The target was a bacterial anti-sigma factor antagonist: MDINRTHYNRCSVVWANGRIDTNTAPDLEKAFKEVINENKANIVFDMDEVNFISSRGIWVILETQKACKREDGDFVIAQANEDIKKSLDLAGVQHFVHMYDDLIEAVGSF

The starting binder was a 114-residue nanobody: QVQLQESGGGLVQAGGSLRLSCAASGSVSPASSMGWYRQAPGKQREFVAISLLSVQFLAGSVKGRFTISRDNAKNTVYLQMNSLEPEDTAVYYCNVWPGTNDYWGQGTQVTVSA

A model of the two together, with the target as the first chain:
């Protein structure tokens, strides 16, 4: 799993690829925590190259959204594919986290 | 506006079992996250378990020993704790997250004697 971060004036984009599972989710969690610890609680998670997410990965998304809200920020998802959207919808993530098809729209929501 | 009441804590010997309950008063959507955290003396509050629709997730330290379940008709979440160890001694807190604000219970003490 590769993880990249891009910081803009109003938000930070965190990008990851491949599988978000028990082995990789801790690295993603660490990356999100580092961004929030830098007082950058407006996060876009770019899932364009993510092809799988486990319950551990979904928990990381939910805990990160909580952490963002506690800092008066927000957490949104961009570019999740149909299989990822189905997994997130079954878990109820759509009730907490806005999902955008377009990365520019997600960034522009801030 | 949600108020949470934990129950089921107490003193138990190592190897024993307890079942915690948390009843929510007020409106709690079935799509809200409900879960359990715990705090041992002198330590920070730590995650134990979460239930959200089709997802149930437990901390690694309790996986295989604890089970989380939920009765949406009663607005109640349960934590079944088996094979208890002295290290499980803590105040256990219920948490409800509807998406914007945390709601916390007052906590229930669990004490596991050797």
């Amino acid at each position: 799993m590769d993880i990249n971060r891009t910081h803009y004036n109003r938000c930070s984009v965190v990008w990851a690829n491949g599988r978000i599972d028990t082995n990789t989710a801790p690295d993603l969690e660490k990356a999100f925590k580092e961004v929030i610890n830098e007082n950058k609680a407006n996060i876009v998670f770019d899932m364009d190259e993510v092809n799988f997410i486990s319950s551990r990965g979904i928990w990381v998304i939910l805990e990160t959204q909580k952490a963002c809200k506690r800092e008066d920020g927000d957490f949104v998802i961009a570019q999740a594919n149909e299989d990822i959207k189905k997994s997130l919808d079954l878990a109820g993530v759509q009730h907490f986290v806005h999902m955008y098809d377009d990365l520019i729209e997600a960034v522009g929501s801030f | 506006q949600v108020q949470l009441q934990e129950s089921g804590g107490g003193l138990v010997q190592a190897g024993g079992s307890l079942r915690l309950s948390c009843a929510a008063s007020g409106s709690v959507s079935p799509a809200s996250s409900m879960g359990w955290y715990r705090q041992a003396p002198g330590k920070q509050r730590e995650f134990v378990a979460i239930s959200l629709l089709s997802v149930q997730f437990l901390a690694g330290s309790v996986k295989g020993r604890f089970t989380i379940s939920r009765d949406n008709a009663k607005n109640t979440v349960y934590l079944q704790m088996n094979s208890l160890e002295p290290e499980d001694t803590a105040v256990y807190y219920c948490n409800v997250w509807p998406g914007t604000n945390d709601y916390w219970g007052q906590g229930t003490q669990v004490t596991v004697s050797a």

The site was mostly helical, with a hydrophobic patch (target I58, W59, L62, A91 and F96) beside a polar stretch (E63, Q65, K66, K69 and R70). The nanobody covered the patch largely with CDR2 and met the polar stretch with CDR3, while its framework residues F47 and Y37 touched target W59 and E63, respectively.

Numbering is sequential along each chain and follows no antibody scheme. Each variant was made from, and compared with, the best design so far, called the parent sequence. All structures and changes in binding described here were computed, not measured.

D102→G, in CDR3, was predicted to weaken binding. The aspartate had formed a salt bridge with target R70, and with glycine the model could not place the nanobody reliably. Losing the charge pair may explain this, though glycine could also have loosened the loop.

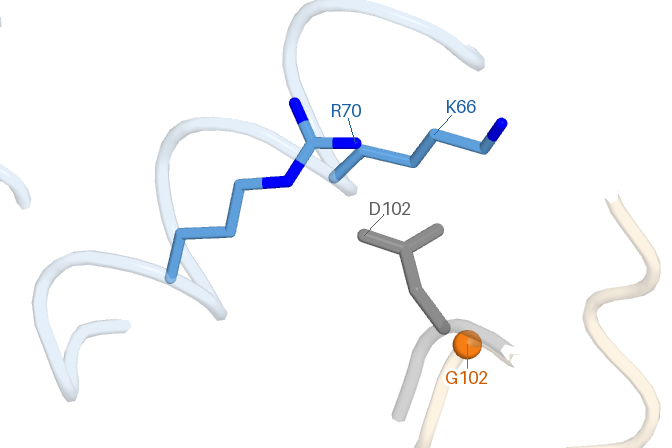
D102→G overlaid on the parent pose near target K66 and R70, with the old residue in gray, the new in orange and the target's residues in blue. These views use one predicted model apiece and draw its polar contacts as dashes; some don't hold up in repeat predictions, and the text doesn't count them.

S33→Q, in CDR1, gave a large predicted gain. Serine had only grazed target F96, whereas glutamine packed against it and hydrogen-bonded to target K66, suggesting that the longer side chain spanned a gap. CDR2 adjusted too: L52 picked up target G92, and F57 picked up target I58 and L62, while binder L53 lost its packing and S54 its hydrogen bond. This variant became the parent sequence.

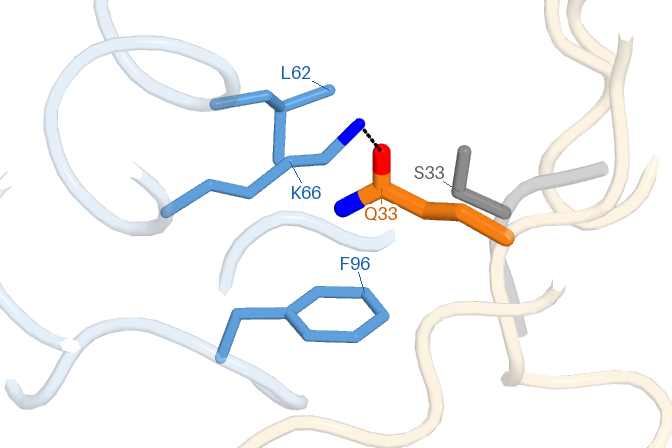
S33→Q with target L62, K66 and F96.

Q33→G + L52→A + F57→I was far less likely to bind, by the model, and had no dependable placement. It removed the glutamine and shrank two CDR2 side chains that had covered much of the hydrophobic patch, including target L62. The loss could not be assigned to any one change.

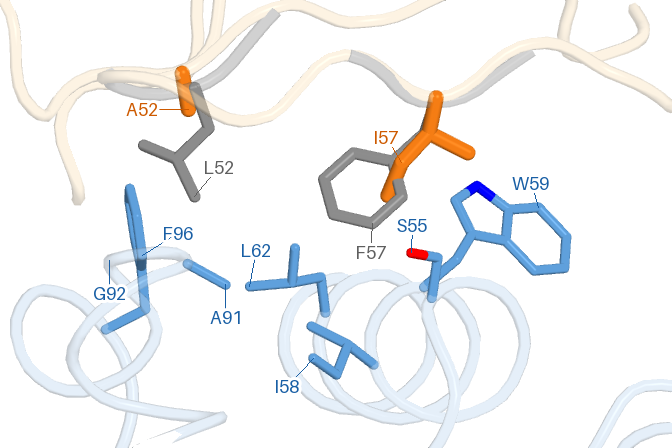
F57→I and L52→A overlaid on the parent pose, with target residues including W59, L62 and F96.

V55→M, in CDR2, was predicted to strengthen binding and was carried forward. Both side chains rested against target A91, and binder Q33 now also reached target L62. Flexible, nonpolar methionine may have fitted the patch better, but its own contacts did not explain the gain.

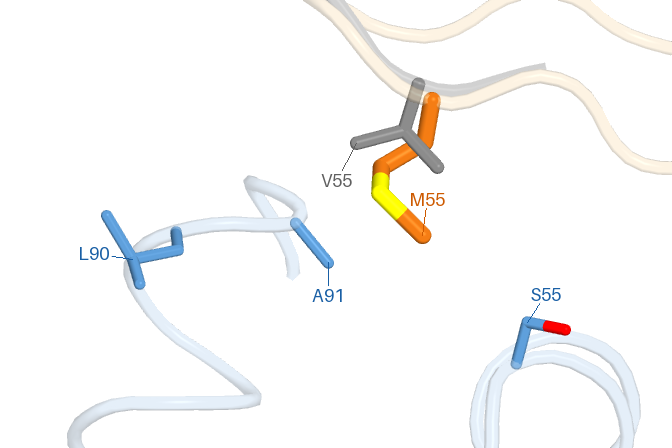
V55→M with target S55, L90 and A91.

The reversion Q33→S brought a large predicted loss. Glutamine had been touching target L62 and F96 and hydrogen-bonding to K66, and without it the complex became uncertain. Serine again appeared too short.

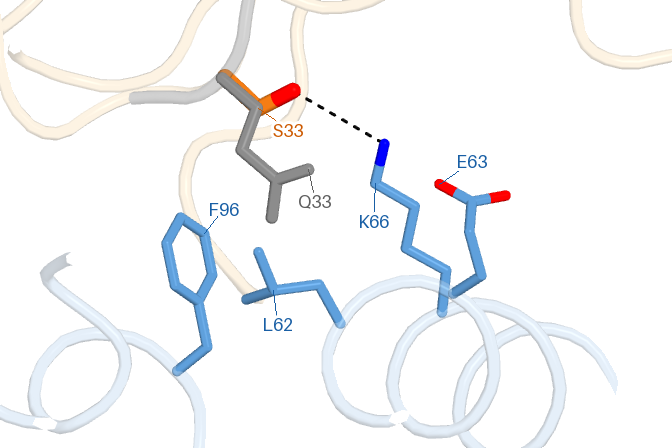
Q33→S with target L62, E63, K66 and F96.

L53→I + F57→I + G99→K was inferior by the score. Binder position 53 stayed peripheral. Isoleucine at 57 kept target S55 and W59 but missed I58 and L62, and the backbone hydrogen bond from position 99 to target Q65 disappeared. Elsewhere in the binder, L52 lost some packing and Y37 lost a hydrogen bond to target K66. A restored bond from S54 to the backbone of target L90 apparently did not compensate.

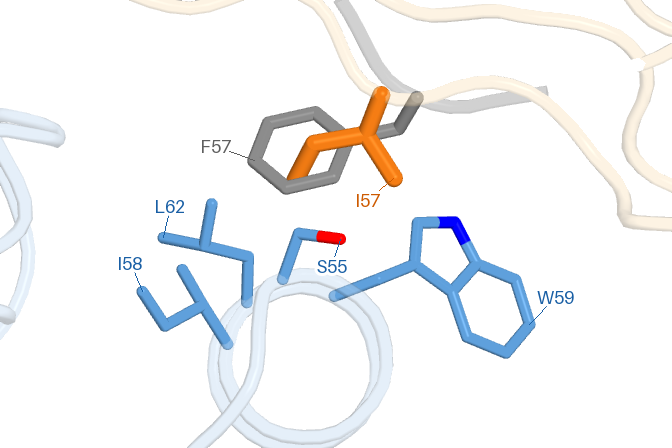
F57→I with target S55, I58, W59 and L62.

With Q33→S + S54→T + P98→E, predicted binding fell sharply, and no reliable arrangement emerged. Binder S54 and P98 had only brushed target L90 and F96, respectively. Since Q33→S had caused a large loss alone, this variant said little about the other two changes.

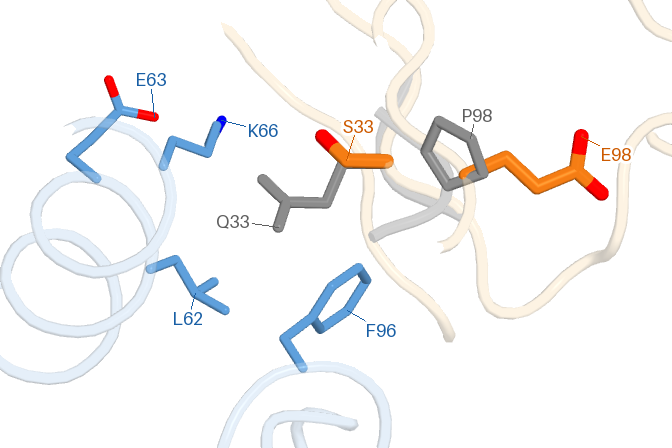
Q33→S and P98→E overlaid on the parent pose, with target L62, E63, K66 and F96.

L52→K + L53→G + F57→L, all in CDR2, was predicted to weaken binding greatly. L52 had lain against target L62, G92 and F96, and F57 against the helix bearing target W59. The variant could not be positioned with confidence. A charge pushed into a hydrophobic patch was a plausible cause, as was the missing aromatic ring.

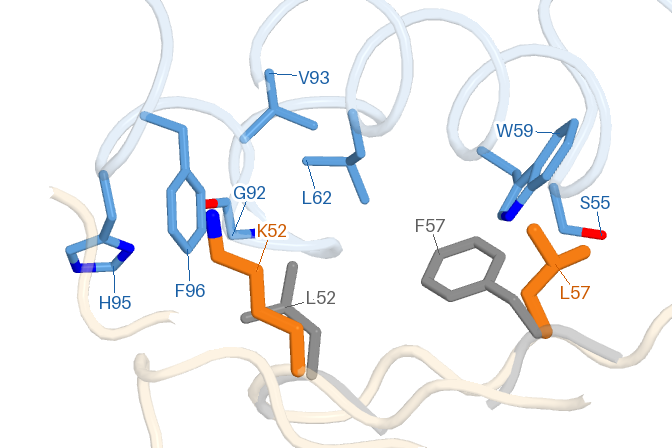
F57→L and L52→K overlaid on the parent pose, with target residues including W59, L62, G92 and F96.

P98→E alone was a predicted loss. Proline had scarcely met target F96, and glutamate found no lasting partner. Its CDR3 neighbors W97 and G99 both lost their hydrogen bonds to target Q65, and binder Q33 slipped off target L62, although W97 gained contact with target R70. Proline may have helped shape this version of the loop.

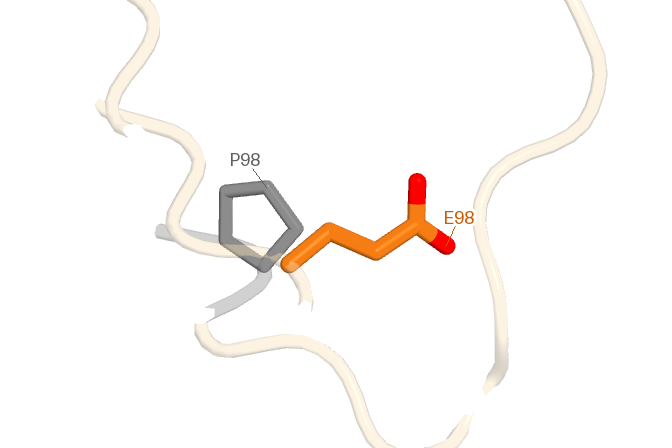
P98→E, with no target residue close enough to be drawn.

L52→M + F57→Y + W97→Q was far inferior by the score. Binder W97 had hydrogen-bonded to target Q65 and lain across Q65, K66, K69 and F96. Replacing it along with two CDR2 packing residues altered both halves of the interface, and the resulting structure was too uncertain to show which mattered more.

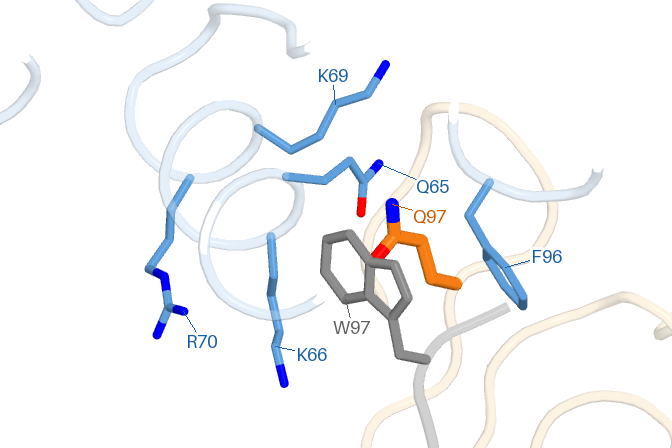
W97→Q with target Q65, K66, K69, R70 and F96.

Q33→A made the nanobody much less likely to bind, by the model, which found no convincing fit. Alanine's methyl group cannot hydrogen-bond to target K66 and, like serine, probably left the space beside target L62 and F96 unfilled.

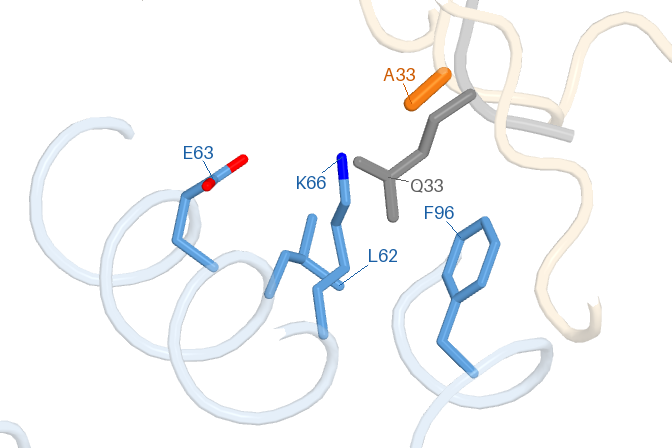
Q33→A with target L62, E63, K66 and F96.

W97→E + G99→Y + D102→R produced a large predicted loss and left the binding geometry unresolved. These CDR3 positions had engaged the target's polar stretch from Q65 to R70. The variant gave up tryptophan's broad surface, added bulk at a glycine and put a positive charge where aspartate had paired with target R70. Any of these could have contributed.

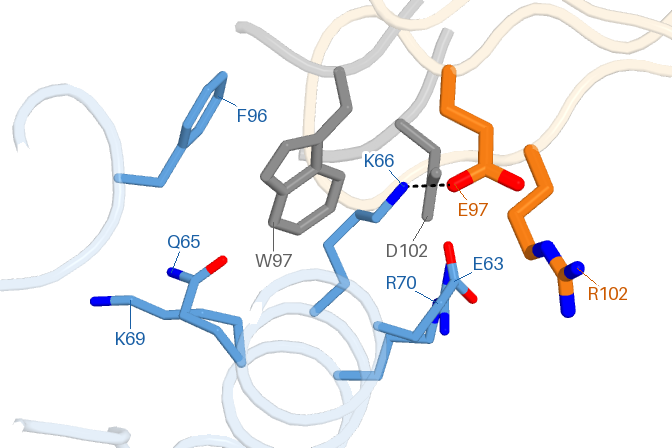
W97→E and D102→R with target residues including Q65, K66, K69 and R70.

I50→D, in CDR2, was predicted to weaken binding severely. Isoleucine had made only glancing contact with target E63 and K66, and the variant had no trustworthy placement, so contacts explained little. Aspartate may have been repelled by target E63 or been costly to bury.

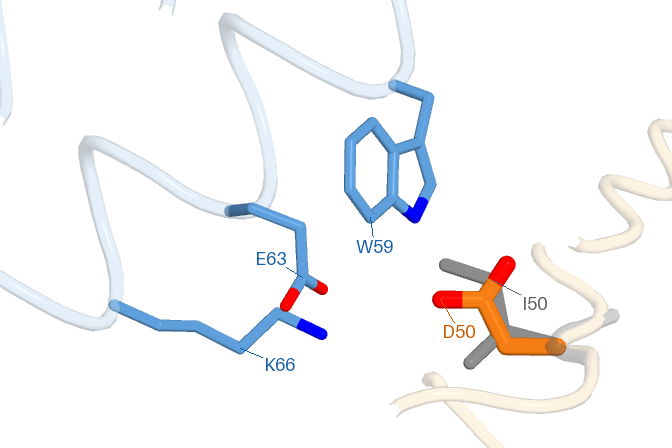
I50→D overlaid on the parent pose, with target W59, E63 and K66.

M55→F + W97→Y + P98→E was superior by the score and became the parent sequence. Where methionine had packed only against target A91, phenylalanine also reached S55, I58, W59 and L62. Binder F57 gave up target I58 and L62 and picked up R56. Tyrosine at 97 kept the hydrogen bond to target Q65 and most of tryptophan's packing, apart from target K69. Binder E98 hardly touched the target, G99 lost its backbone hydrogen bond, and Q33 added packing against target K66.

Better coverage of the patch by F55 was an attractive explanation, but no variant isolated it. P98→E had been unfavorable alone and may simply have been carried along.

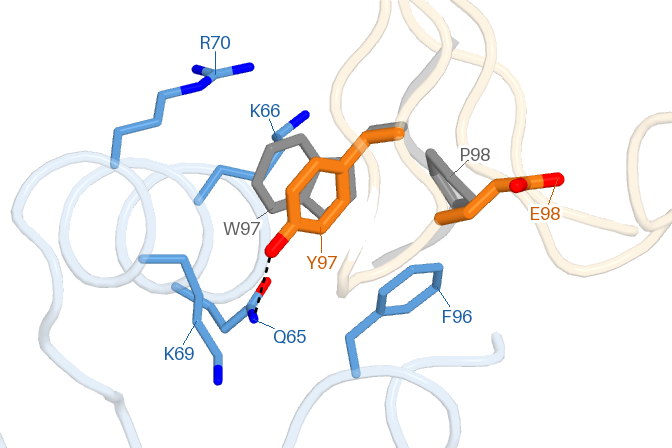
W97→Y and P98→E with target Q65, K66, K69, R70 and F96.

For Q33→S + L53→Q + F57→E, the predicted loss was large. Binder Q53 gained packing against target G92 and a hydrogen bond to H95, and binder E57 formed a salt bridge with target R56 while losing target S55. Serine at 33 kept target F96 but lost L62 and K66. The new polar contacts apparently could not make up for the missing glutamine and aromatic ring.

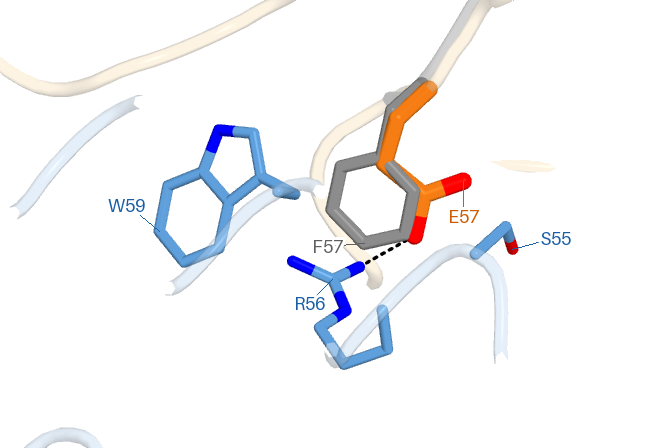
F57→E with target S55, R56 and W59.

S32→F + Q33→M + Y97→Q left predicted binding about the same, so the parent sequence was kept. Binder S32 had skimmed target F96, and F32 made no consistent contact. Methionine at 33 preserved the packing against target L62, K66 and F96 without the hydrogen bond. Glutamine at 97 packed less widely than tyrosine but hydrogen-bonded to target Q65 and K66, and binder N95 also bonded to that lysine. This suggested that reach mattered most at position 33, at least when other residues satisfied target K66.

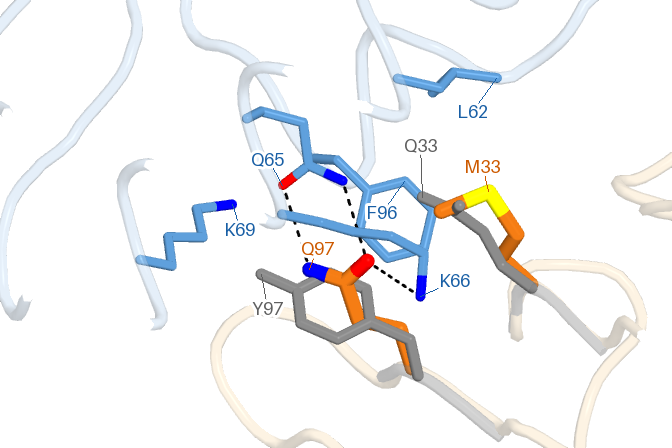
Y97→Q and Q33→M with target L62, Q65, K66, K69 and F96.

The best design carried S33→Q + V55→F + W97→Y + P98→E and was far more likely to bind than the starting nanobody, by the model, with a confidently predicted interface. Its sequence was: QVQLQESGGGLVQAGGSLRLSCAASGSVSPASQMGWYRQAPGKQREFVAISLLSFQFLAGSVKGRFTISRDNAKNTVYLQMNSLEPEDTAVYYCNVYEGTNDYWGQGTQVTVSA

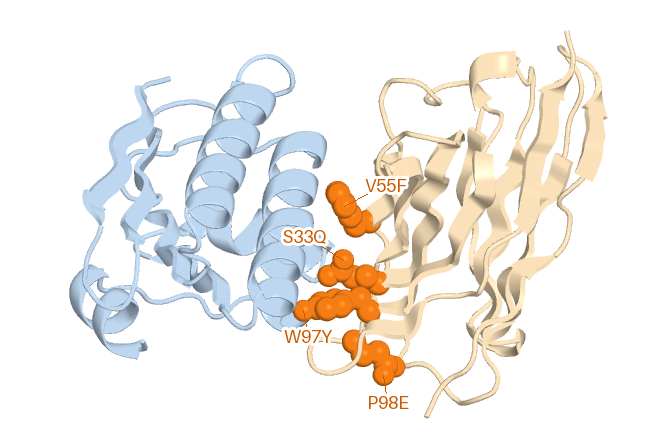
The final complex, with the target in pale blue, the binder in pale orange and the side chains that differ from the start as orange spheres.

Against this target, the predictions favored a long side chain at binder position 33, reaching target L62, K66 and F96. Glutamine had the clearest support, and methionine was tolerated alongside other changes. Over the hydrophobic patch they favored large nonpolar residues, with binder L52, F55 and F57 in CDR2 and framework F47 against target W59. Along the polar stretch, the preferred design had a residue at 97 that both packed and hydrogen-bonded to target Q65, an aspartate at 102 facing target R70, and framework Y37, never varied, bonding to target E63 and K66.

The predictions disfavored short residues at binder position 33, aspartate at 50 and glycine at 102. Smaller or charged residues at 52 and 57 also fared poorly, though they were tried only in combinations.